# Designing a minibinder against leucine-rich repeat-containing protein 51

The target, leucine-rich repeat-containing protein 51: MVEFQASVTDLVSEDPRPGLRPLRHSKSGKSLTQSLWLNNNVLNDLEHFNEVVSQLLAYPQNLAWIDLSFNDLTSIDPVLTTFCNLSVIYLHGNSIHRLSEVNKLAVLPRLRSLTLHGNPMEEEKGYRQYVLCTLPRITTLDFSGITKADRTTAEVWKRMNIKPKKVKIKQNAL

The starting binder: SDEAKIQNYRRLLQILLRAFQAEAEENGSVARERVEKLISNIREAFKDRPDEYERLKKQLEALP

Predicted structure:
């Protein structure tokens, strides 16, 4: 089993340089990093995740980067949306089956880079198009840049594969 | 299941324990208030598993 790889001693600053900056901790000893590397830990859910993050990070609300790759997650937990500054989320190599799990990430205003490859959902028809339509602000999916052509293709796919709901107009006797 | 949930929390707690050990190596100690708060939280979560609780508690109390 691979241990926690992004230790609390990893320094994340606006401009970190190896060997040039001391590691920073708050007075309580918690890490000042904005990144958390939890890859390869055999995690199957994120219950108690807020407790764990609050013990690791001095400012959990500033968490911007999380690596949850290569775990046994079966869903995208809504707890991730409590970290409104997340810009990078790695979820590749898990056991997430349904494309609709991506909908949970749509509320994250700063999300720009996402990985989901190596999950069963990747094999669903329209995987890339669905993700792009659901997350219009991301610029990178699965370590690959998203082009304007990709966005256009996804929009066409959505129109051809998602039926518009019939508008039911009920005339109330007001 | 209850067993699967406890095993997952145990994995998260092992991550915390390693992080506290690294903090102690770097800073000489971990603040006792943080250790005691974590022990209190796991007491409730593991109240049906007293042997495992005591083992985790001993590991946490052993931190400098």
């Amino acid at each position: 089993m691979v241990e926690f790889q992004a230790s609390v001693t990893d320094l994340v600053s606006e401009d970190p340089r190896p060997g040039l900056r001391p590691l920073r901790h708050s007075k309580s000893g918690k890490s000042l990093t904005q990144s958390l590397w939890l890859n390869n830990n055999v995690l199957n859910d994120l219950e108690h995740f807020n407790e764990v993050v609050s013990q690791l990070l001095a400012y959990p609300q500033n968490l911007a980067w999380i690596d949850l790759s290569f775990n046994d997650l079966t869903s995208i937990d809504p707890v991730l949306t409590t970290f409104c500054n997340l810009s990078v989320i790695y979820l590749h190599g898990n056991s997430i089956h349904r494309l609709s799990e991506v909908n949970k990430l749509a509320v994250l205003p700063r999300l720009r880079s996402l990985t989901l490859h190596g999950n069963p959902m990747e094999e669903e028809k329209g995987y890339r198009q669905y993700v792009l339509c659901t997350l219009p602000r991301i610029t990178t999916l699965d370590f690959s840049g998203i082009t304007k052509a990709d966005r256009t293709t996804a929009e066409v796919w959505k129109r051809m594969n998602i039926k518009p709901k019939k508008v039911k107009i009920k005339q109330n006797a007001l | 299941s209850d067993e699967a949930k406890i095993q997952n929390y145990r994995r998260l707690l092992q991550i915390l324990l390693r992080a506290f050990q690294a903090e102690a190596e770097e800073n000489g100690s971990v603040a006792r208030e943080r250790v005691e708060k974590l022990i209190s939280n796991i007491r409730e979560a593991f109240k049906d598993r007293p042997d495992e609780y005591e083992r985790l508690k001993k590991q946490l109390e052993a931190l400098p």

Every structure and binding verdict here comes from computation, not experiment.

1. What is the predicted binding consequence of changing the binder's phenylalanine 20 to tyrosine and proline 64 to isoleucine? Phe20, in helix 1, rests against target Gln55, while the terminal Pro64 has no lasting contact. Result: Decline. The variant cannot be placed reliably on the target, so contacts offer no explanation. The starting design remains the template, on which variants are built until one outdoes it.

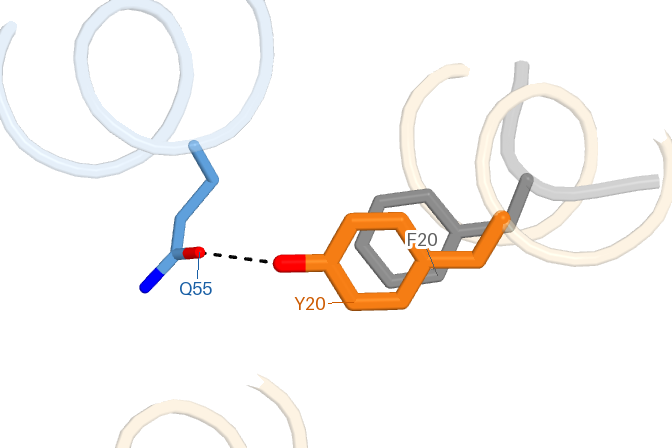
Phenylalanine 20 to tyrosine beside target Gln55, with the old side chain gray, the new one orange and the target blue. The close-ups each come from a single predicted structure, whose polar contacts are dashed; the discussion ignores those that don't recur across predictions.

2. Would changing lysine 5 to proline and tyrosine 9 to tryptophan improve our template? In helix 1, Lys5 grazes target Asp45 and Glu47, while Tyr9 lies against target His48 and hydrogen-bonds to Glu51. Result: No, a large predicted setback. No convincing binding arrangement emerges. Proline may disrupt the helix, or tryptophan may crowd the interface.

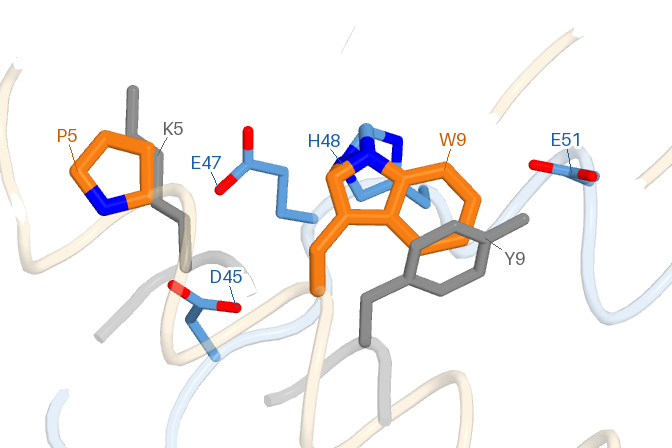
Lysine 5 to proline and tyrosine 9 to tryptophan, with target Asp45, Glu47, His48 and Glu51.

3. Would changing asparagine 41 to glutamine and arginine 49 to glutamate make a stronger or weaker candidate? Binder Asn41, in helix 2, hydrogen-bonds to target Glu51; the loop residue Arg49 has no regular partner. Result: Much stronger, the prediction suggests, and this becomes the template. Gln41 bonds to both Glu51 and Gln55 of the target, plausibly through its longer reach. Binder Lys37 now meets Gln55, while Phe20 eases away and Tyr9 loses its hydrogen bond. Glu49 makes no steady contact, but the replacements' contributions cannot be separated.

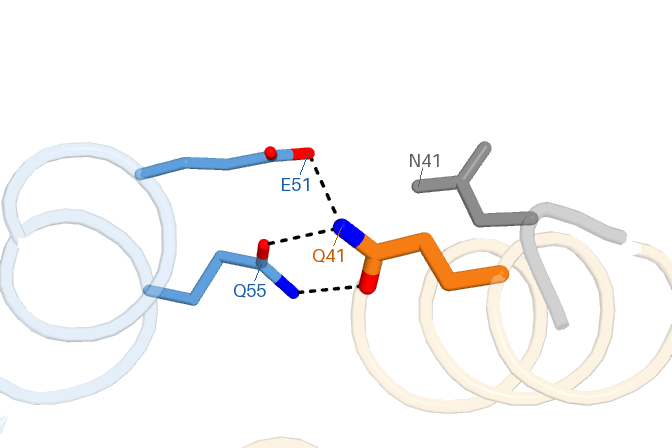
Asparagine 41 to glutamine near target Glu51 and Gln55, with the old binder overlaid on the new pose.

4. Does changing arginine 11 to lysine and arginine 34 to methionine improve complementarity? Arg11, in helix 1, hydrogen-bonds to the target backbone at Val42; Arg34, in helix 2, does so at Gly29 and Gln55 and touches Lys30. Result: No, predicted binding worsens sharply. Lys11 only leans on Val42, and Met34 hardly reaches Gln55. The lost backbone bonds are a likely cause; methionine's side chain cannot donate any.

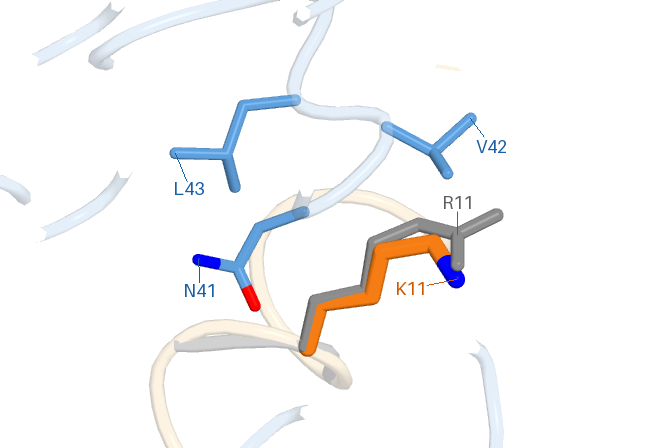
Arginine 11 to lysine, with target Asn41, Val42 and Leu43.

5. What is the predicted consequence of changing leucine 12 to valine, glutamate 26 to leucine and alanine 31 to glycine? Only Leu12, in helix 1, steadily contacts the target, at Leu43 and Val52. Result: Steep decline. Val12 meets target His48 instead, and the other two remain uninvolved. Valine may be too short for the hydrophobic patch, though glycine could also loosen the binder's loop.

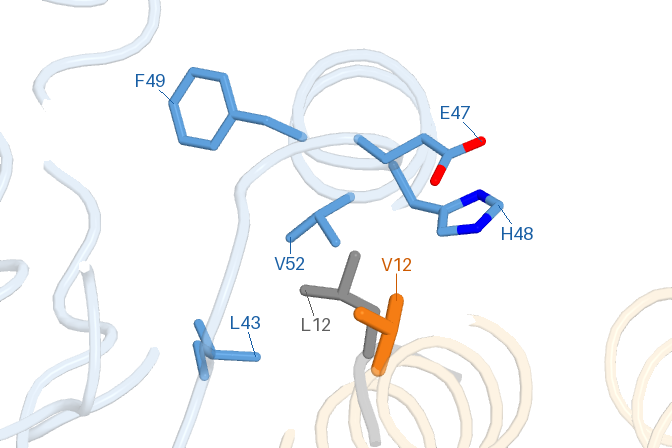
Leucine 12 to valine, with target Leu43, His48, Phe49 and Val52.

6. Would switching lysine 5 to arginine improve our template? Here Lys5 forms a salt bridge with target Glu47. Result: No, a major computed setback. Arg5 only brushes target Asp45 and Glu47, and other contacts vanish, including the bond from binder Gln41 to target Glu51. The charge is unchanged, so side-chain shape presumably matters.

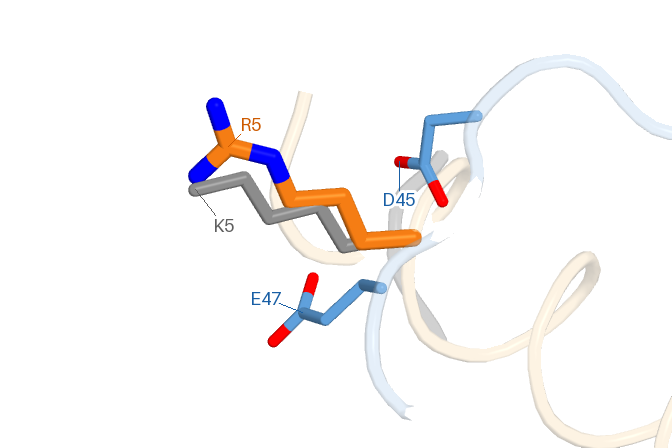
Lysine 5 to arginine, with target Asp45 and Glu47.

7. Is the candidate stronger or weaker after changing arginine 11 to lysine and glutamate 23 to aspartate? Arg11 bonds to the backbone of target Val42, and Glu23, further along helix 1, sits against target Gly29. Result: Weaker, as modelled. Lys11 keeps the backbone bond this time and touches target Phe4, while Asp23 hydrogen-bonds to target His25. These contacts may not repay the packing lost at Val42 and Gly29.

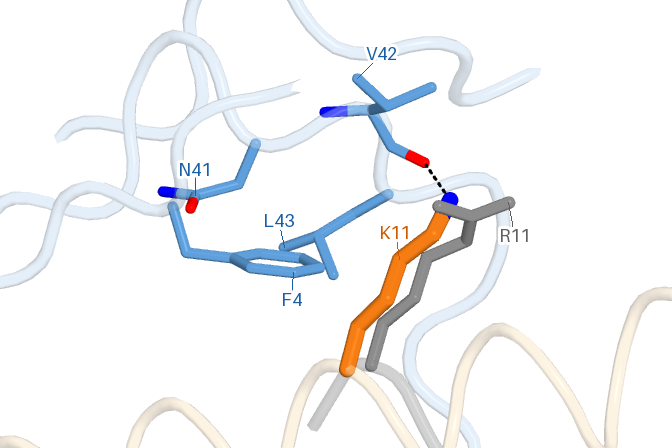
Arginine 11 to lysine, with target Phe4, Asn41, Val42 and Leu43.

8. Does changing asparagine 8 to aspartate improve the fit? From helix 1, Asn8 nestles against the target loop at Leu43, Asn44 and Asp45, bonding to the backbone of the last two. Result: No, expected binding is far worse. Asp8 keeps those bonds and adds another to Asn44, but brings a negative charge close to Asp45. Repulsion probably outweighs the extra bond.

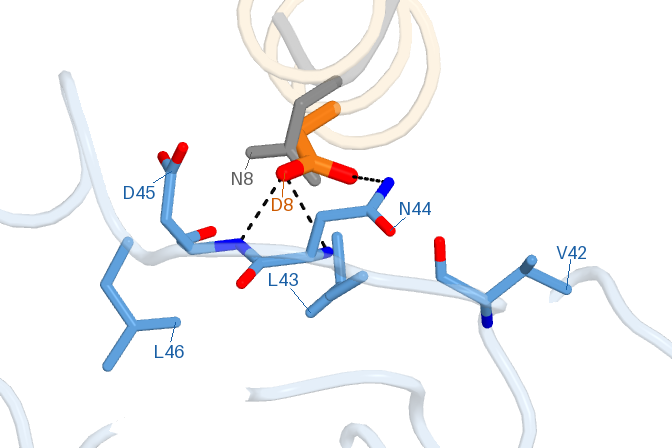
Asparagine 8 to aspartate, with target Leu43, Asn44 and Asp45.

9. Which word describes the predicted effect of changing phenylalanine 20 to tyrosine alone? In this template, Phe20 just skims target Gln55. Result: Improvement, and Tyr20 is carried forward. It touches Gln55 just as lightly, so the contacts do not explain the gain. The first variant carried the same replacement, but on another template and with a second change.

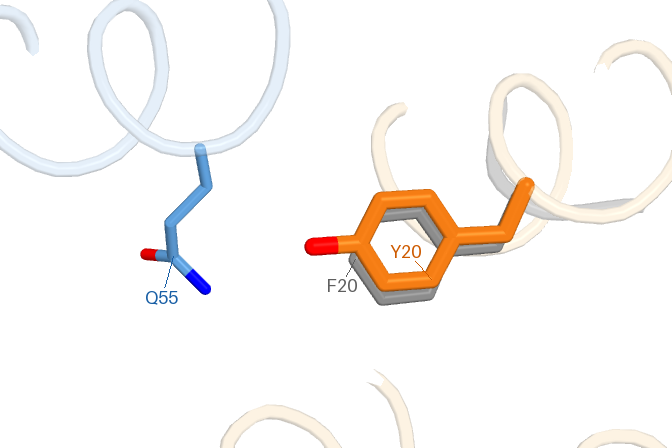
Phenylalanine 20 to tyrosine, with target Gln55.

10. Would we do better by changing lysine 37 to asparagine? Lys37, in helix 2, lies along target Gln55. Result: No, a predicted setback. Asn37 makes no lasting contact, and binder Arg18 loses a bond to the backbone of target Phe4. Asparagine is probably too short, and it removes a positive charge near target Glu51.

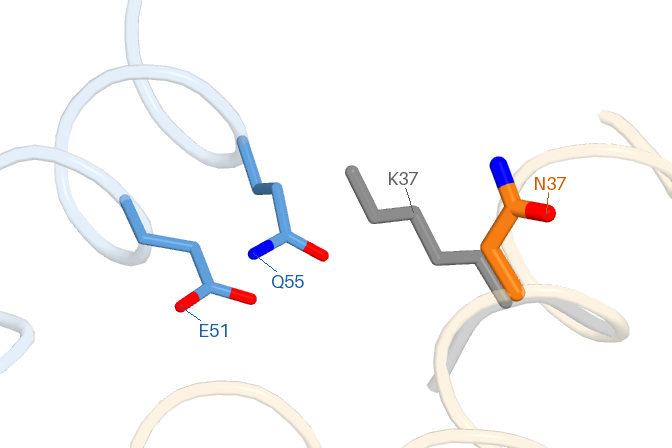
Lysine 37 to asparagine, with target Glu51 and Gln55.

11. Would changing arginine 11 to asparagine strengthen or weaken the candidate? Arg11 both touches target Val42 and bonds to its backbone. Result: Weaken it, by prediction. Asn11 scarcely reaches target Asn41, Val42 and Leu43, and binder Arg18 again loses its bond. This lone replacement suggests that position 11 needs length as well as a hydrogen-bond donor.

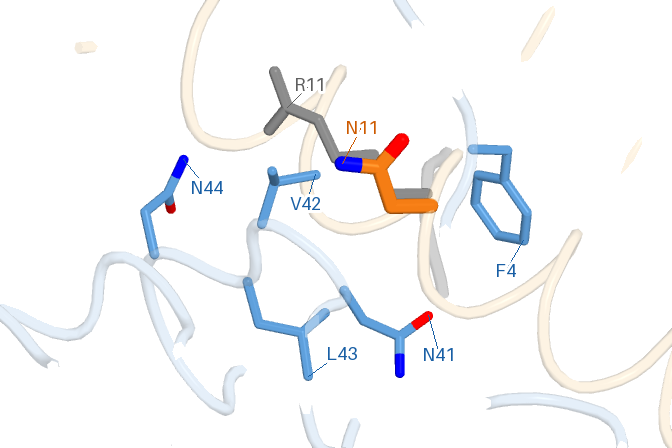
Arginine 11 to asparagine, with target Asn41, Val42 and Leu43.

12. Does complementarity improve on changing tyrosine 9 to alanine and glutamate 23 to glutamine? Tyr9 rests on target His48, while Glu23 now only grazes target Gly29 and Lys30. Result: No, modelled binding worsens greatly. Ala9 loses hold of the target, and Gln23 makes only glancing contacts. Removal of the aromatic ring seems the likelier cause, though it is not tested alone.

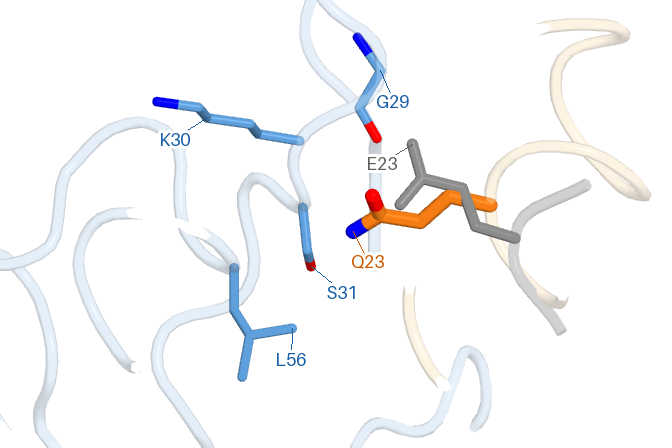
Glutamate 23 to glutamine, with target Gly29, Lys30, Ser31 and Leu56.

13. What binding consequence is expected from changing alanine 31 to serine, isoleucine 42 to leucine and arginine 43 to lysine? The loop residue Ala31 brushes target Ser28; the other two, in helix 2, have no steady target partner. Result: Essentially none, and the template stays. All three keep their marginal roles, as might be expected of conservative replacements outside the main interface. Binder Arg18 loses its bond here too, suggesting that this bond matters little.

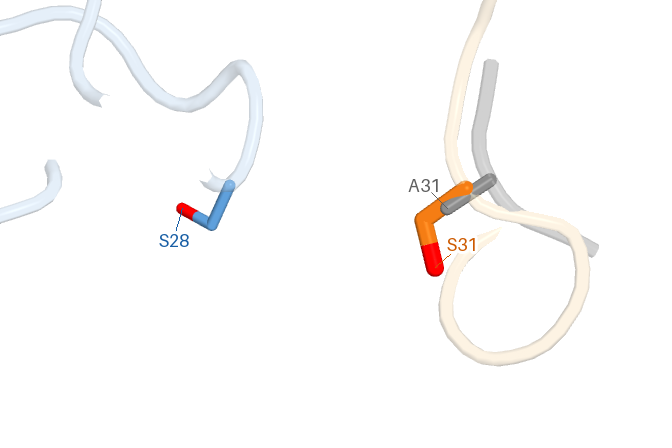
Alanine 31 to serine, with target Ser28.

14. Would changing alanine 4 to glutamate, arginine 11 to tyrosine and asparagine 27 to methionine improve our template? Along helix 1, Ala4 skims target Asn44, Arg11 bonds to the target's Val42 backbone, and Asn27 hydrogen-bonds to target His25. Result: No, a severe predicted setback. Tyr11 lies against the target loop and bonds to its Asn41 instead, Met27 touches His25 without bonding, and Glu4 still only skims Asn44. Lost hydrogen bonds may be responsible, as may added negative charge near an acidic loop.

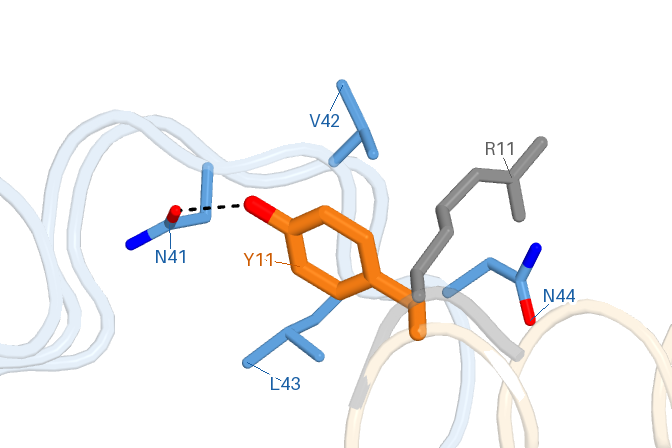
Arginine 11 to tyrosine, with target Asn41, Val42, Leu43 and Asn44.

15. Do we get a stronger or weaker candidate by changing isoleucine 6 to phenylalanine, asparagine 8 to glutamine and tyrosine 9 to lysine? Ile6 has no stable contact, Asn8 bonds to target Asn44 and Asp45, and Tyr9 meets target His48. Result: Far weaker, the computation suggests. There is no dependable complex to inspect. Glutamine may be too long for its site, and lysine may substitute poorly for a ring.

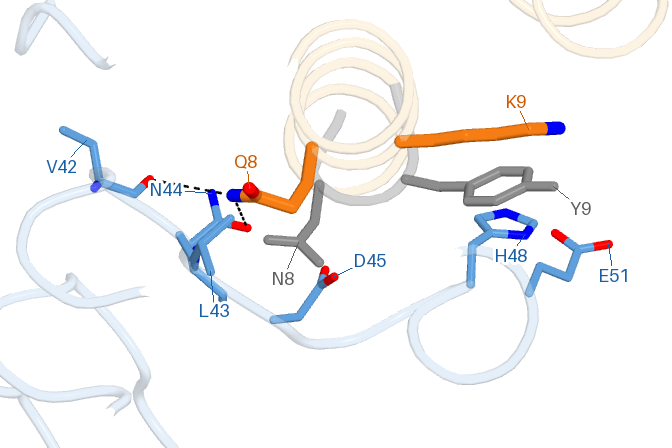
Asparagine 8 to glutamine and tyrosine 9 to lysine, with target Asn44, Asp45, His48 and Glu51.

16. Does changing asparagine 8 to serine, leucine 17 to phenylalanine and proline 64 to isoleucine improve the interface? Asn8 bonds to the target backbone at Asn44 and Asp45, and to the latter's side chain; the others lack steady contacts. Result: Yes, predicted binding improves, and all three enter the template. Ser8 keeps both backbone bonds and adds one to Asn44, while binder Leu12 gains contact with target Phe49. A small, neutral hydroxyl plausibly suits this loop. Phe17 and Ile64 stay off the interface but could contribute indirectly.

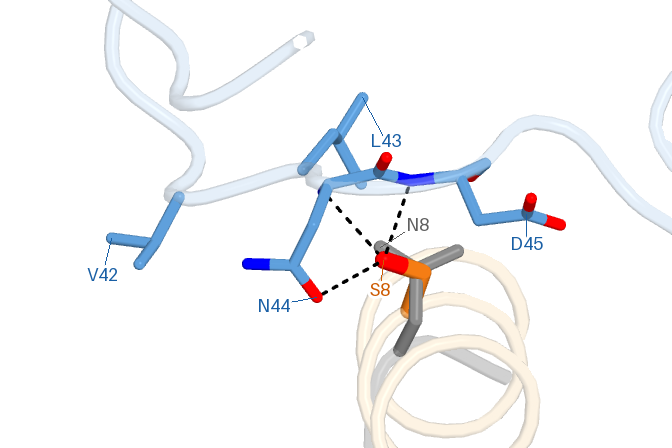
Asparagine 8 to serine, with target Val42, Leu43, Asn44 and Asp45.

17. What is the computed consequence of changing arginine 11 to tyrosine, tyrosine 20 to lysine and lysine 37 to isoleucine? Arg11 holds the target's Val42 backbone, Tyr20 grazes target Gln55, and Lys37 touches Gln55 while forming a salt bridge with target Glu51. Result: Sharp decline. The variant finds no trustworthy placement. Giving up both a backbone bond and a salt bridge is a plausible reason.

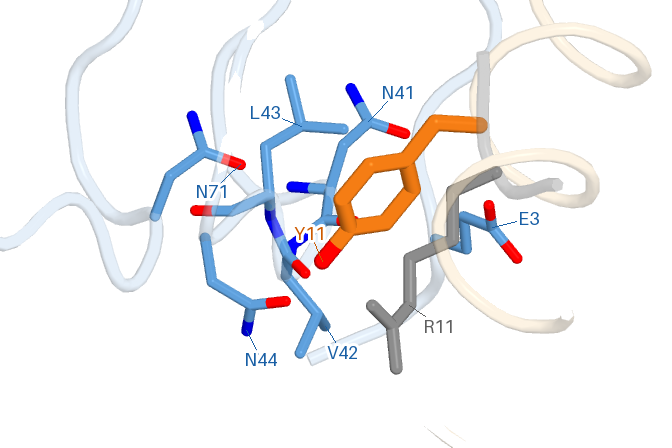
Arginine 11 to tyrosine near target Asn41, Val42 and Leu43, with the variant overlaid on the earlier design's pose.

18. Would changing alanine 4 to arginine and glutamate 26 to glutamine improve our template? At opposite ends of helix 1, Ala4 brushes target Asn44 and Asp45, and Glu26 brushes target Leu23. Result: No, it is predicted to be a lateral move, and the template stays. Arg4 meets Asn44 with a backbone hydrogen bond and Gln26 bonds to target His25, while binder Ile15 loses contact with target Ala6. New bonds at the rim may gain little because water competes for them.

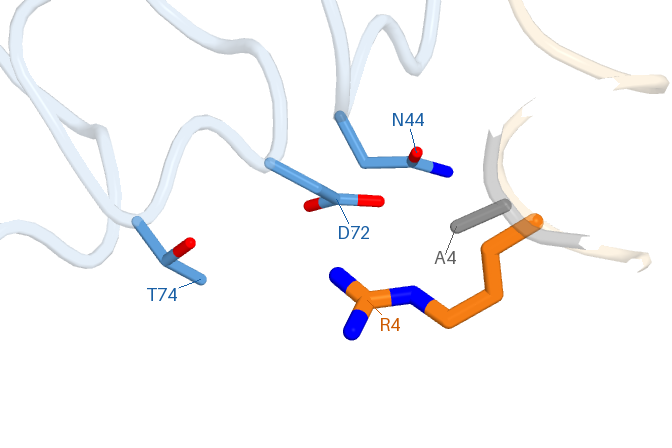
Alanine 4 to arginine, with target Asn44, Asp72 and Thr74.

The best design overall is variant 16: SDEAKIQSYRRLLQILFRAYQAEAEENGSVARERVEKLISQIREAFKDEPDEYERLKKQLEALI

It carries Ser8, Phe17, Tyr20, Gln41, Glu49 and Ile64, has a confidently modelled interface, and is predicted to bind far better than the start.

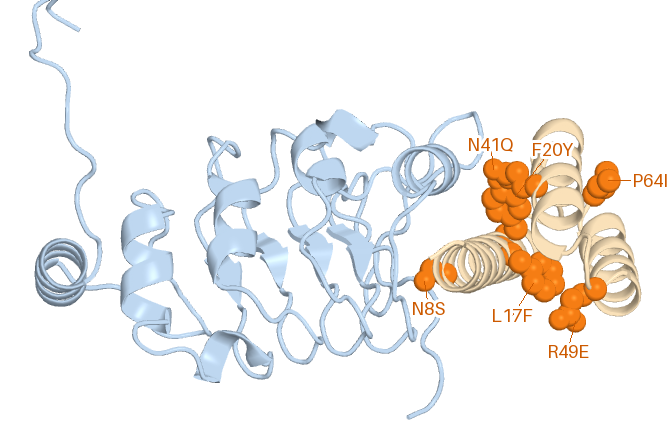
The final complex, with the target pale blue, the binder pale orange and side chains that differ from the start as orange spheres.

What, then, does this target want? On binder helix 1, the predictions favor a hydrophobic stripe: Leu12 against target Leu43, Phe49 and Val52; Ile15 against target Ala6, Leu38 and Asn41; and Leu16 against target Val52, Gln55 and Leu56. Beside it, they favor lysine at position 5 near the target's acidic residues, a compact, neutral hydrogen-bonding residue at 8, tyrosine at 9 against target His48, and arginine at 11 reaching the target's Val42 backbone. Tyrosine is preferred at 20 in the later template, for unclear reasons.

On helix 2, they favor long polar side chains: Arg34 for the target backbone around Ser28, and Lys37 and Gln41 for target Glu51 and Gln55. They disfavor a negative charge beside target Asp45, shortening at binder positions 11 and 37, and probably shortening at 9 and 12 or proline within helix 1. Even a swap that preserves charge, such as lysine 5 to arginine, can cost much of the predicted binding.